Mutations in a nanobody designed against a GIY-YIG domain-containing protein

The starting design was a 115-residue nanobody (VHH) that sat against helices and strands of a GIY-YIG domain-containing protein from unclassified Elusimicrobiota. All structures and binding effects described here were computed, not measured.

Target sequence: MFFVYVLYNDETGKFYIGSCEDLGRRLVEHQKKRPGYKLIYKETRRTRSEAFTREMFFKTGNGRRVLKSLLASAQI

Starting design: QVQLQESGGGLVQAGGSLRLSCAVSGITVSLLDMYWYRQAPGKQRELVAIILNNGSTGYADSAKGRFTISRDNTKNTVYLQMDNLKPEDTAVYYCNAQRPIRSYWGQGTQVTVSS

Structure prediction before any mutation:
């Protein structure tokens, strides 16, 4: 099982988008490198290729609109 | 309203064990990504362990092989089992919940490990 995930820094307004196999371990690494970023979204895919494709989608303009919609829904 | 309450801290000799609990109210614990942090006097708060809502876990290097994070959905509680404790594990331990942007913290529980 592979993760696609999004981190957000509410002080800078910046996103980080990634994919990985072991998200728990990856988040520990991110906390060390990017202490201001919090996990705000995650989803799974069956294959690494599908996760990477989904990661690339979120890095597009259309993907960014989807992320903003997800943030608004989560805040409600 | 989401509230977190830690318990289970105390004084223990080096090599000993403690189990910390984080009781969650106001939301079903399985919907949350849950974290344990610790803060020793004069130091920055540091991440210890993670349990994501789907059950995936992660551990800081200082905790690997000694600490285990777990969740009991029937008790709406997250645990940190700490084995082979060392004096350097002495700190206030906090549980933290993330609900996308919103962050919730408990009050902390003191762990003191004597040599």
């Amino acid at each position: 099982m592979f993760f696609v995930y999004v981190l957000y820094n509410d002080e800078t307004g910046k996103f980080y988008i990634g994919s990985c196999e072991d998200l728990g371990r990856r988040l520990v690494e991110h906390q060390k490198k990017r202490p201001g970023y919090k996990l705000i979204y995650k989803e799974t895919r069956r294959t690494r290729s599908e996760a990477f494709t989904r990661e690339m989608f979120f890095k597009t303009g259309n993907g960014r609109r989807v992320l903003k919609s997800l943030l608004a829904s989560a805040q409600i | 309203q989401v509230q977190l309450q830690e318990s289970g801290g105390g004084l223990v000799q080096a090599g000993g064990s403690l189990r910390l609990s984080c009781a969650v109210s106001g939301i079903t614990v399985s919907l949350l990504d849950m974290y344990w942090y610790r803060q020793a006097p004069g130091k920055q708060r540091e991440l210890v362990a993670i349990i994501l809502n789907n059950g995936s876990t992660g551990y800081a290097d200082s905790a690997k092989g000694r600490f285990t994070i777990s969740r009991d959905n029937t008790k709406n509680t997250v645990y940190l089992q700490m084995d082979n404790l060392k004096p350097e594990d002495t700190a206030v331990y906090y549980c933290n919940a993330q609900r996308p942007i919103r962050s919730y913290w408990g009050q902390g529980t003191q762990v003191t490990v004597s040599s």

Residues are numbered sequentially along each chain, without an antibody numbering scheme. In the binder's CDR1, D33 formed a salt bridge with target K42, a strand residue that also hydrogen-bonded to N53 of CDR2. Three binder side chains lay along a target helix: framework L47 against V28 and Q31, I50 against L27 and V28, and L52 against L23 and L27. Binder N54 rested on target F3. In CDR3, P100 met target A74, and I101 met target L71 and Q75.

1. I50R, in CDR2, was predicted to reduce binding greatly. The isoleucine had covered target L27 and V28, whereas the mutant could not be placed reliably on the target. A long, charged side chain probably suited this hydrophobic helix surface poorly. The starting design was kept.

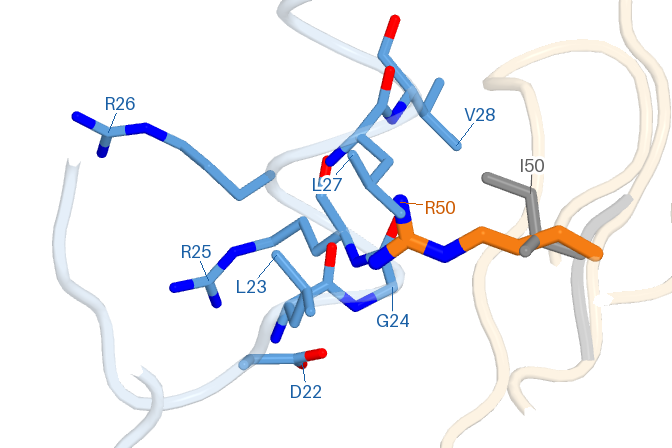
I50R, overlaid on the earlier pose near target L27 and V28, with the old side chain gray, the new one orange and target residues blue. In every panel, a dashed line is a polar contact in that particular model; only those that persist from model to model count as bonds in the text.

2. Modelled binding after I101L, in CDR3, moved upward relative to the starting design. The isoleucine had lain against target L71 and Q75, but the leucine found no consistent partner, and binder N54 lost its contact with target F3. These losses did not explain the gain. The mutant became the best design so far.

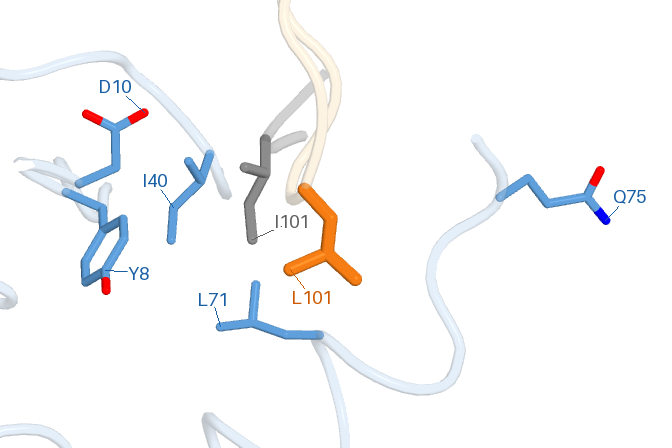
I101L, with target Y8, I40, L71 and Q75.

3. When L52I was applied to CDR2, predicted binding went down. The leucine had touched target L23 in the best design so far; the isoleucine met target L27 and K42 instead, while binder S56 gained hydrogen bonds to target D22 and the G24 backbone. Branching closer to the backbone may have shifted the loop into a poorer fit despite the added bonds. L52 was retained.

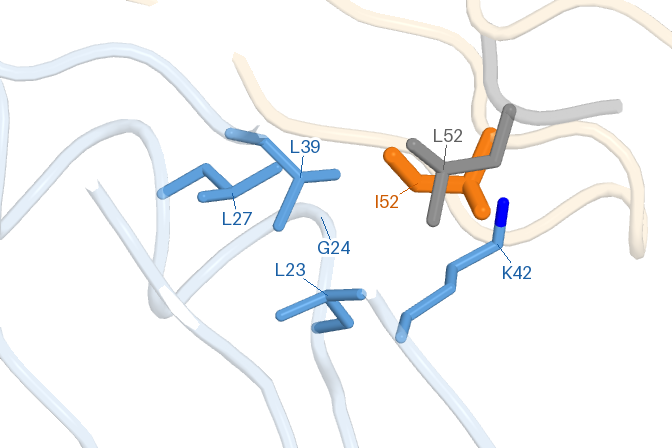
L52I, with target L23, L27 and K42.

4. Computed binding after D33Y, in CDR1, deteriorated sharply. The aspartate had paired with target K42, and with tyrosine no dependable binding arrangement emerged. Loss of the negative charge, the bulk of the ring, or both could have been responsible. The mutation was dropped.

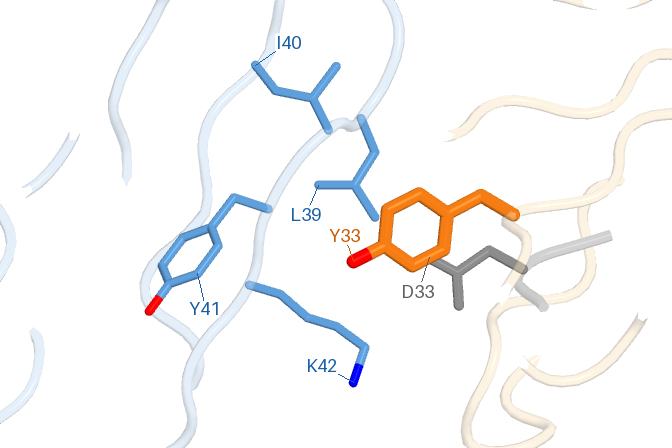
D33Y, with target L39, I40, Y41 and K42.

5. For I27W, also in CDR1, the predicted effect on binding was neutral. Neither side chain made lasting contact with the target, so the larger aromatic surface apparently had nothing to cover. The binder kept I27.

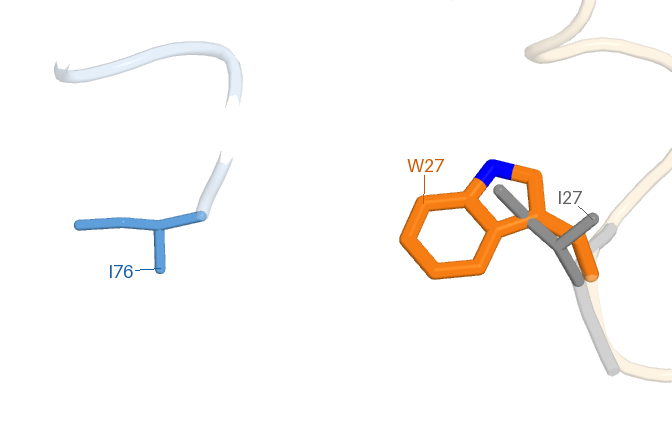
I27W, with target I76.

6. S56V, in CDR2, was predicted to enhance binding. The serine had lacked a stable partner, whereas the valine settled against target F3 and L23, and binder L52 gained contacts with target L27, L39 and K42. A small nonpolar group plausibly filled out this hydrophobic patch and seated the loop more closely. S56V was carried forward with I101L.

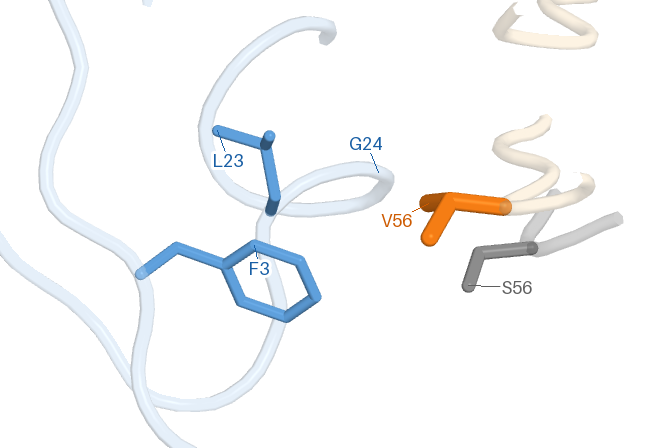
S56V, with target F3, L23 and G24.

7. Modelled binding after D33N moved downward relative to the best design so far. The salt bridge to target K42 gave way to a hydrogen bond with the target L39 backbone. Binder Y35 and Y37 reached target K38, and Y35 also bonded to that backbone, but binder L52, V56 and P100 lost target K42, F3 and I40, respectively. Because asparagine is close to aspartate in size, the result suggested that the charge mattered. D33 stayed.

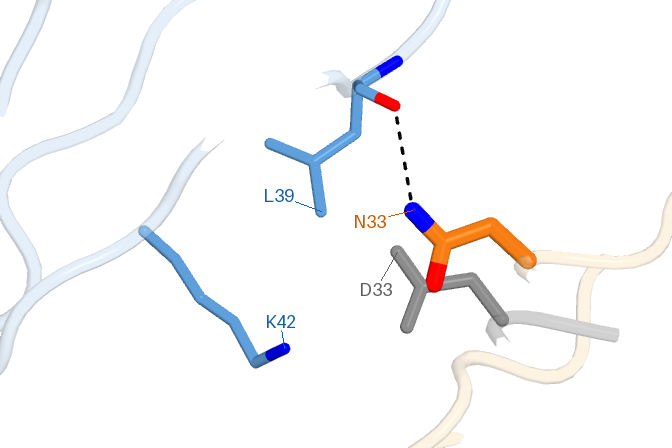
D33N, with target L39 and K42.

8. With V56Q applied, predicted binding fell. The glutamine still lay against target F3, but traded nonpolar contact with target L23 for a hydrogen bond to its backbone. Binder L52 also lost target L27, L39 and K42. The polar bond seemed a poor substitute for this packing, and V56 was kept.

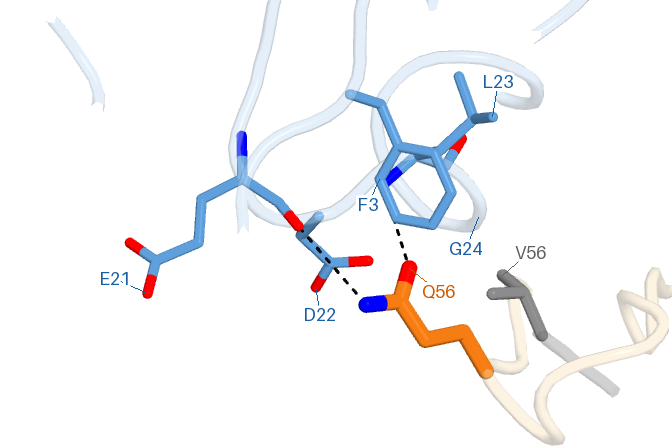
V56Q, with target F3, D22, L23 and G24.

9. Computed binding after V56N deteriorated. The asparagine hydrogen-bonded to the backbone of target G24 but covered neither target F3 nor L23, and binder L52 again lost the same partners. Like serine and glutamine, it was probably too polar for this patch. The valine remained.

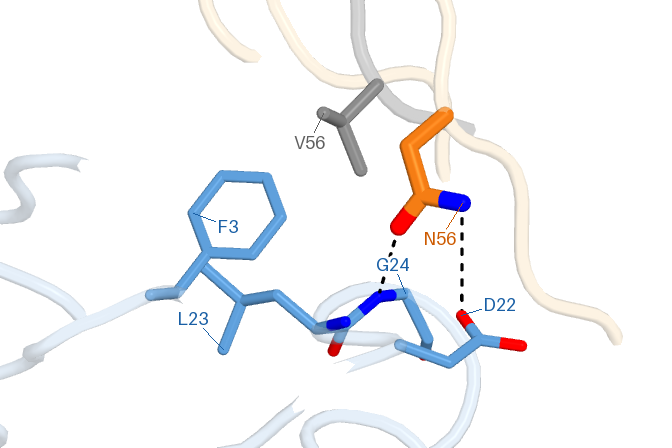
V56N, with target F3, L23 and G24.

10. The predicted effect of Q98R, in CDR3, was neutral. Both side chains rested against target K38. Their methylene groups may have served equally well there, with no evident net cost from placing a positive charge near the lysine. Q98 was retained.

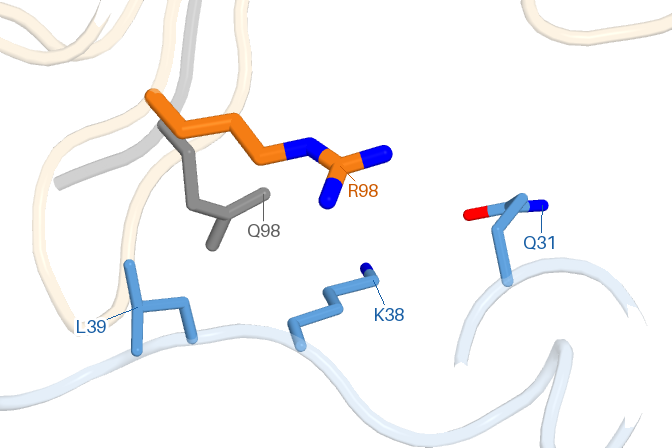
Q98R, with target Q31, K38 and L39.

11. P100G, in CDR3, was predicted to enhance binding. The proline had pressed against target I40 and A74, while the glycine only grazed target L39 and I40. However, neighboring binder L101 now reached target I40; elsewhere, binder N54 lost a contact with target K42. Removing the rigid ring may have freed the loop to bring its leucine onto the strand. P100G joined S56V/I101L in the best design so far.

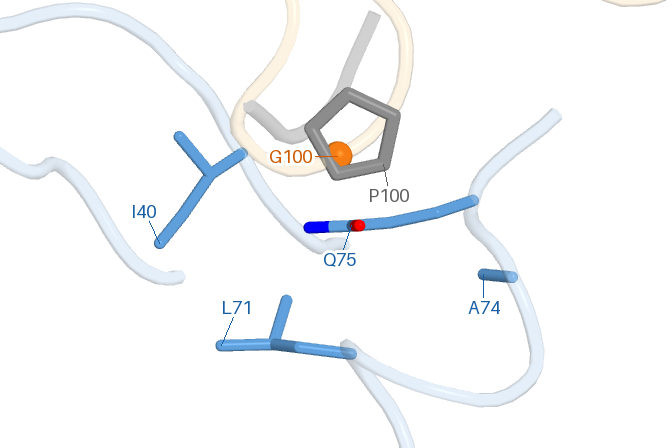
P100G, with target I40, L71, A74 and Q75.

12. Modelled binding after D33N, now made in the S56V/P100G/I101L design, moved downward. A hydrogen bond to the target L39 backbone again replaced the salt bridge with target K42. Binder Y35 gained contacts with target K38 and L39, and binder Y37 bonded to target Q31, but binder L52 lost target K42 and binder L101 lost target I40. The charge pair appeared to matter with either CDR3 loop, and D33 was kept.

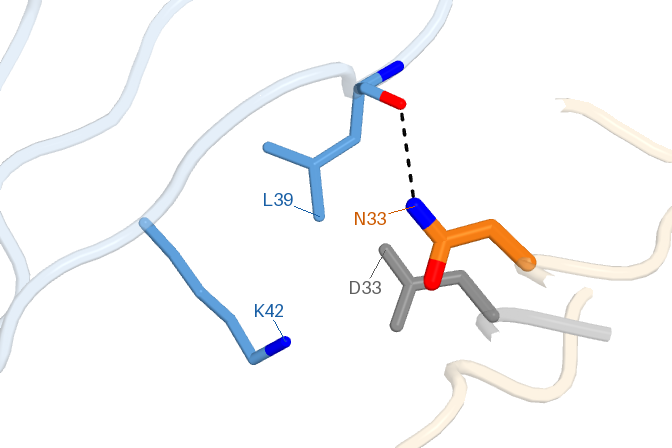
D33N, with target L39 and K42.

13. When R102A was applied to CDR3, predicted binding stayed flat. The arginine had only brushed target Q75, and the alanine had no regular contact, suggesting that the long side chain contributed little. The mutation was not adopted.

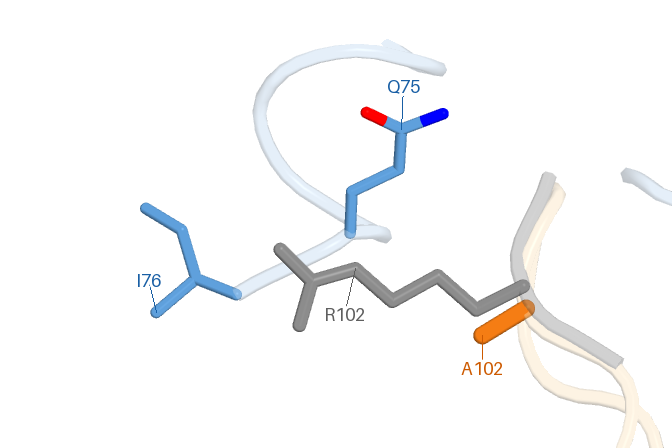
R102A, with target Q75 and I76.

14. Computed binding after S103E, in CDR3, remained comparable. The serine had scarcely reached target K38, whereas the glutamate lay along it and formed a salt bridge. Meanwhile, the bridge between binder framework D61 and target K32 disappeared, so the gain and loss may have cancelled. S103 stayed.

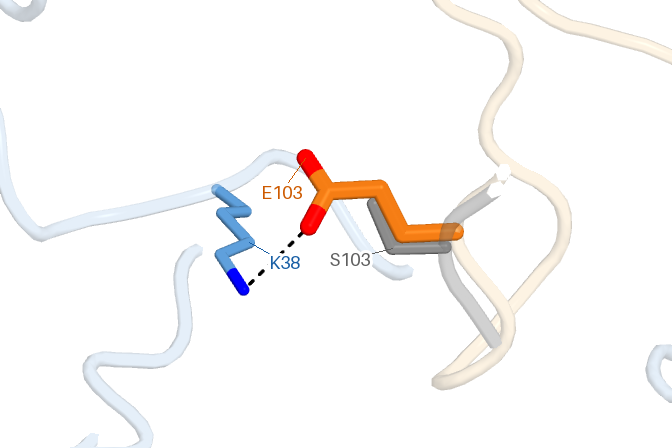
S103E, with target K38.

15. For Y104E, at the end of CDR3, the predicted effect was neutral. Neither residue engaged the target consistently, which probably explained why an acid could stand in for an aromatic ring. Y104 was retained.

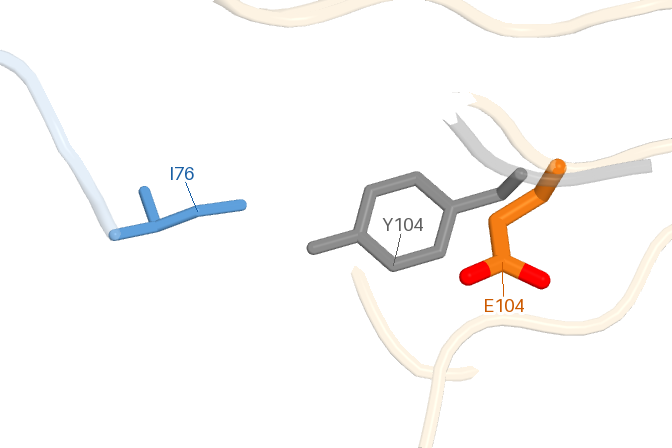
Y104E, with target I76.

16. Y104M was predicted to leave binding about the same. The methionine made glancing contact with target I76, where the tyrosine had held no partner, but this was apparently too slight to matter. The mutation was not carried forward.

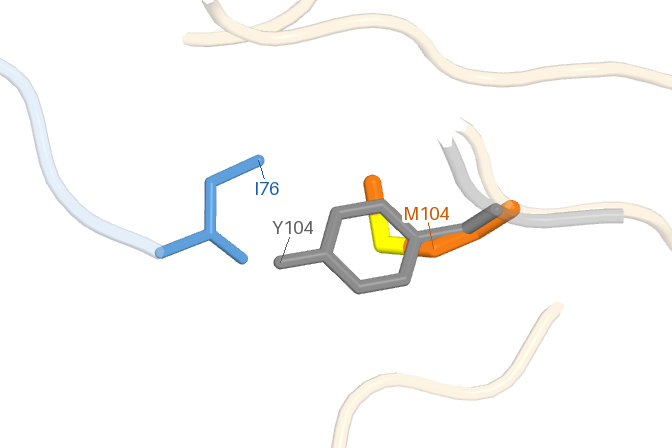
Y104M, with target I76.

The best design overall was S56V/P100G/I101L, which had a confidently modelled interface and was predicted to bind far better than the starting design.

Final design: QVQLQESGGGLVQAGGSLRLSCAVSGITVSLLDMYWYRQAPGKQRELVAIILNNGVTGYADSAKGRFTISRDNTKNTVYLQMDNLKPEDTAVYYCNAQRGLRSYWGQGTQVTVSS

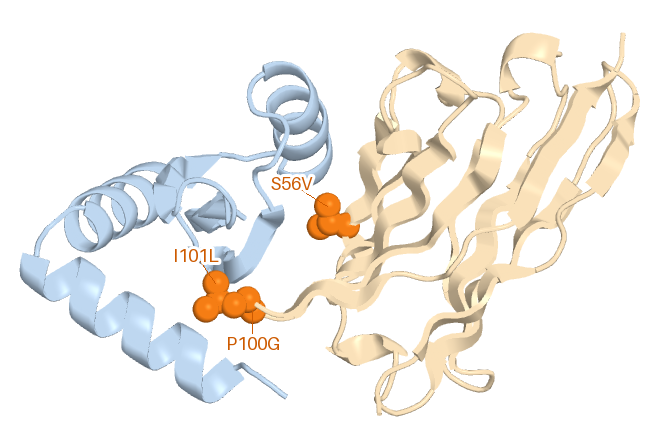
The final complex, with the target pale blue, the binder pale orange and the side chains changed by S56V/P100G/I101L as orange spheres.

Overall, the predictions favored a binder that combined charge pairing at target K42 with nonpolar cover for the nearby helix and strands. In the final design, binder D33 and N53 held that lysine through a salt bridge and a hydrogen bond, and binder D61 paired with target K32. The binder's aliphatic L47, I50 and L52 covered target L23, L27, V28 and Q31, with L52 extending to target L39 and K42. In CDR3, Q98 lay against target K38, and a flexible G100 was favored beside L101, which contacted target Y8 and I40. Valine was preferred at binder position 56, although its contacts with target F3 and L23 were not among the main ones in the final model.

The predictions disfavored removing the binder's negative charge at position 33, placing arginine at 50, exchanging leucine for isoleucine at 52, and using polar residues at 56. New hydrogen bonds did not rescue mutants that gave up the K42 salt bridge or hydrophobic packing, and the mutations tried at binder positions 27, 98 and 102–104 brought no predicted benefit.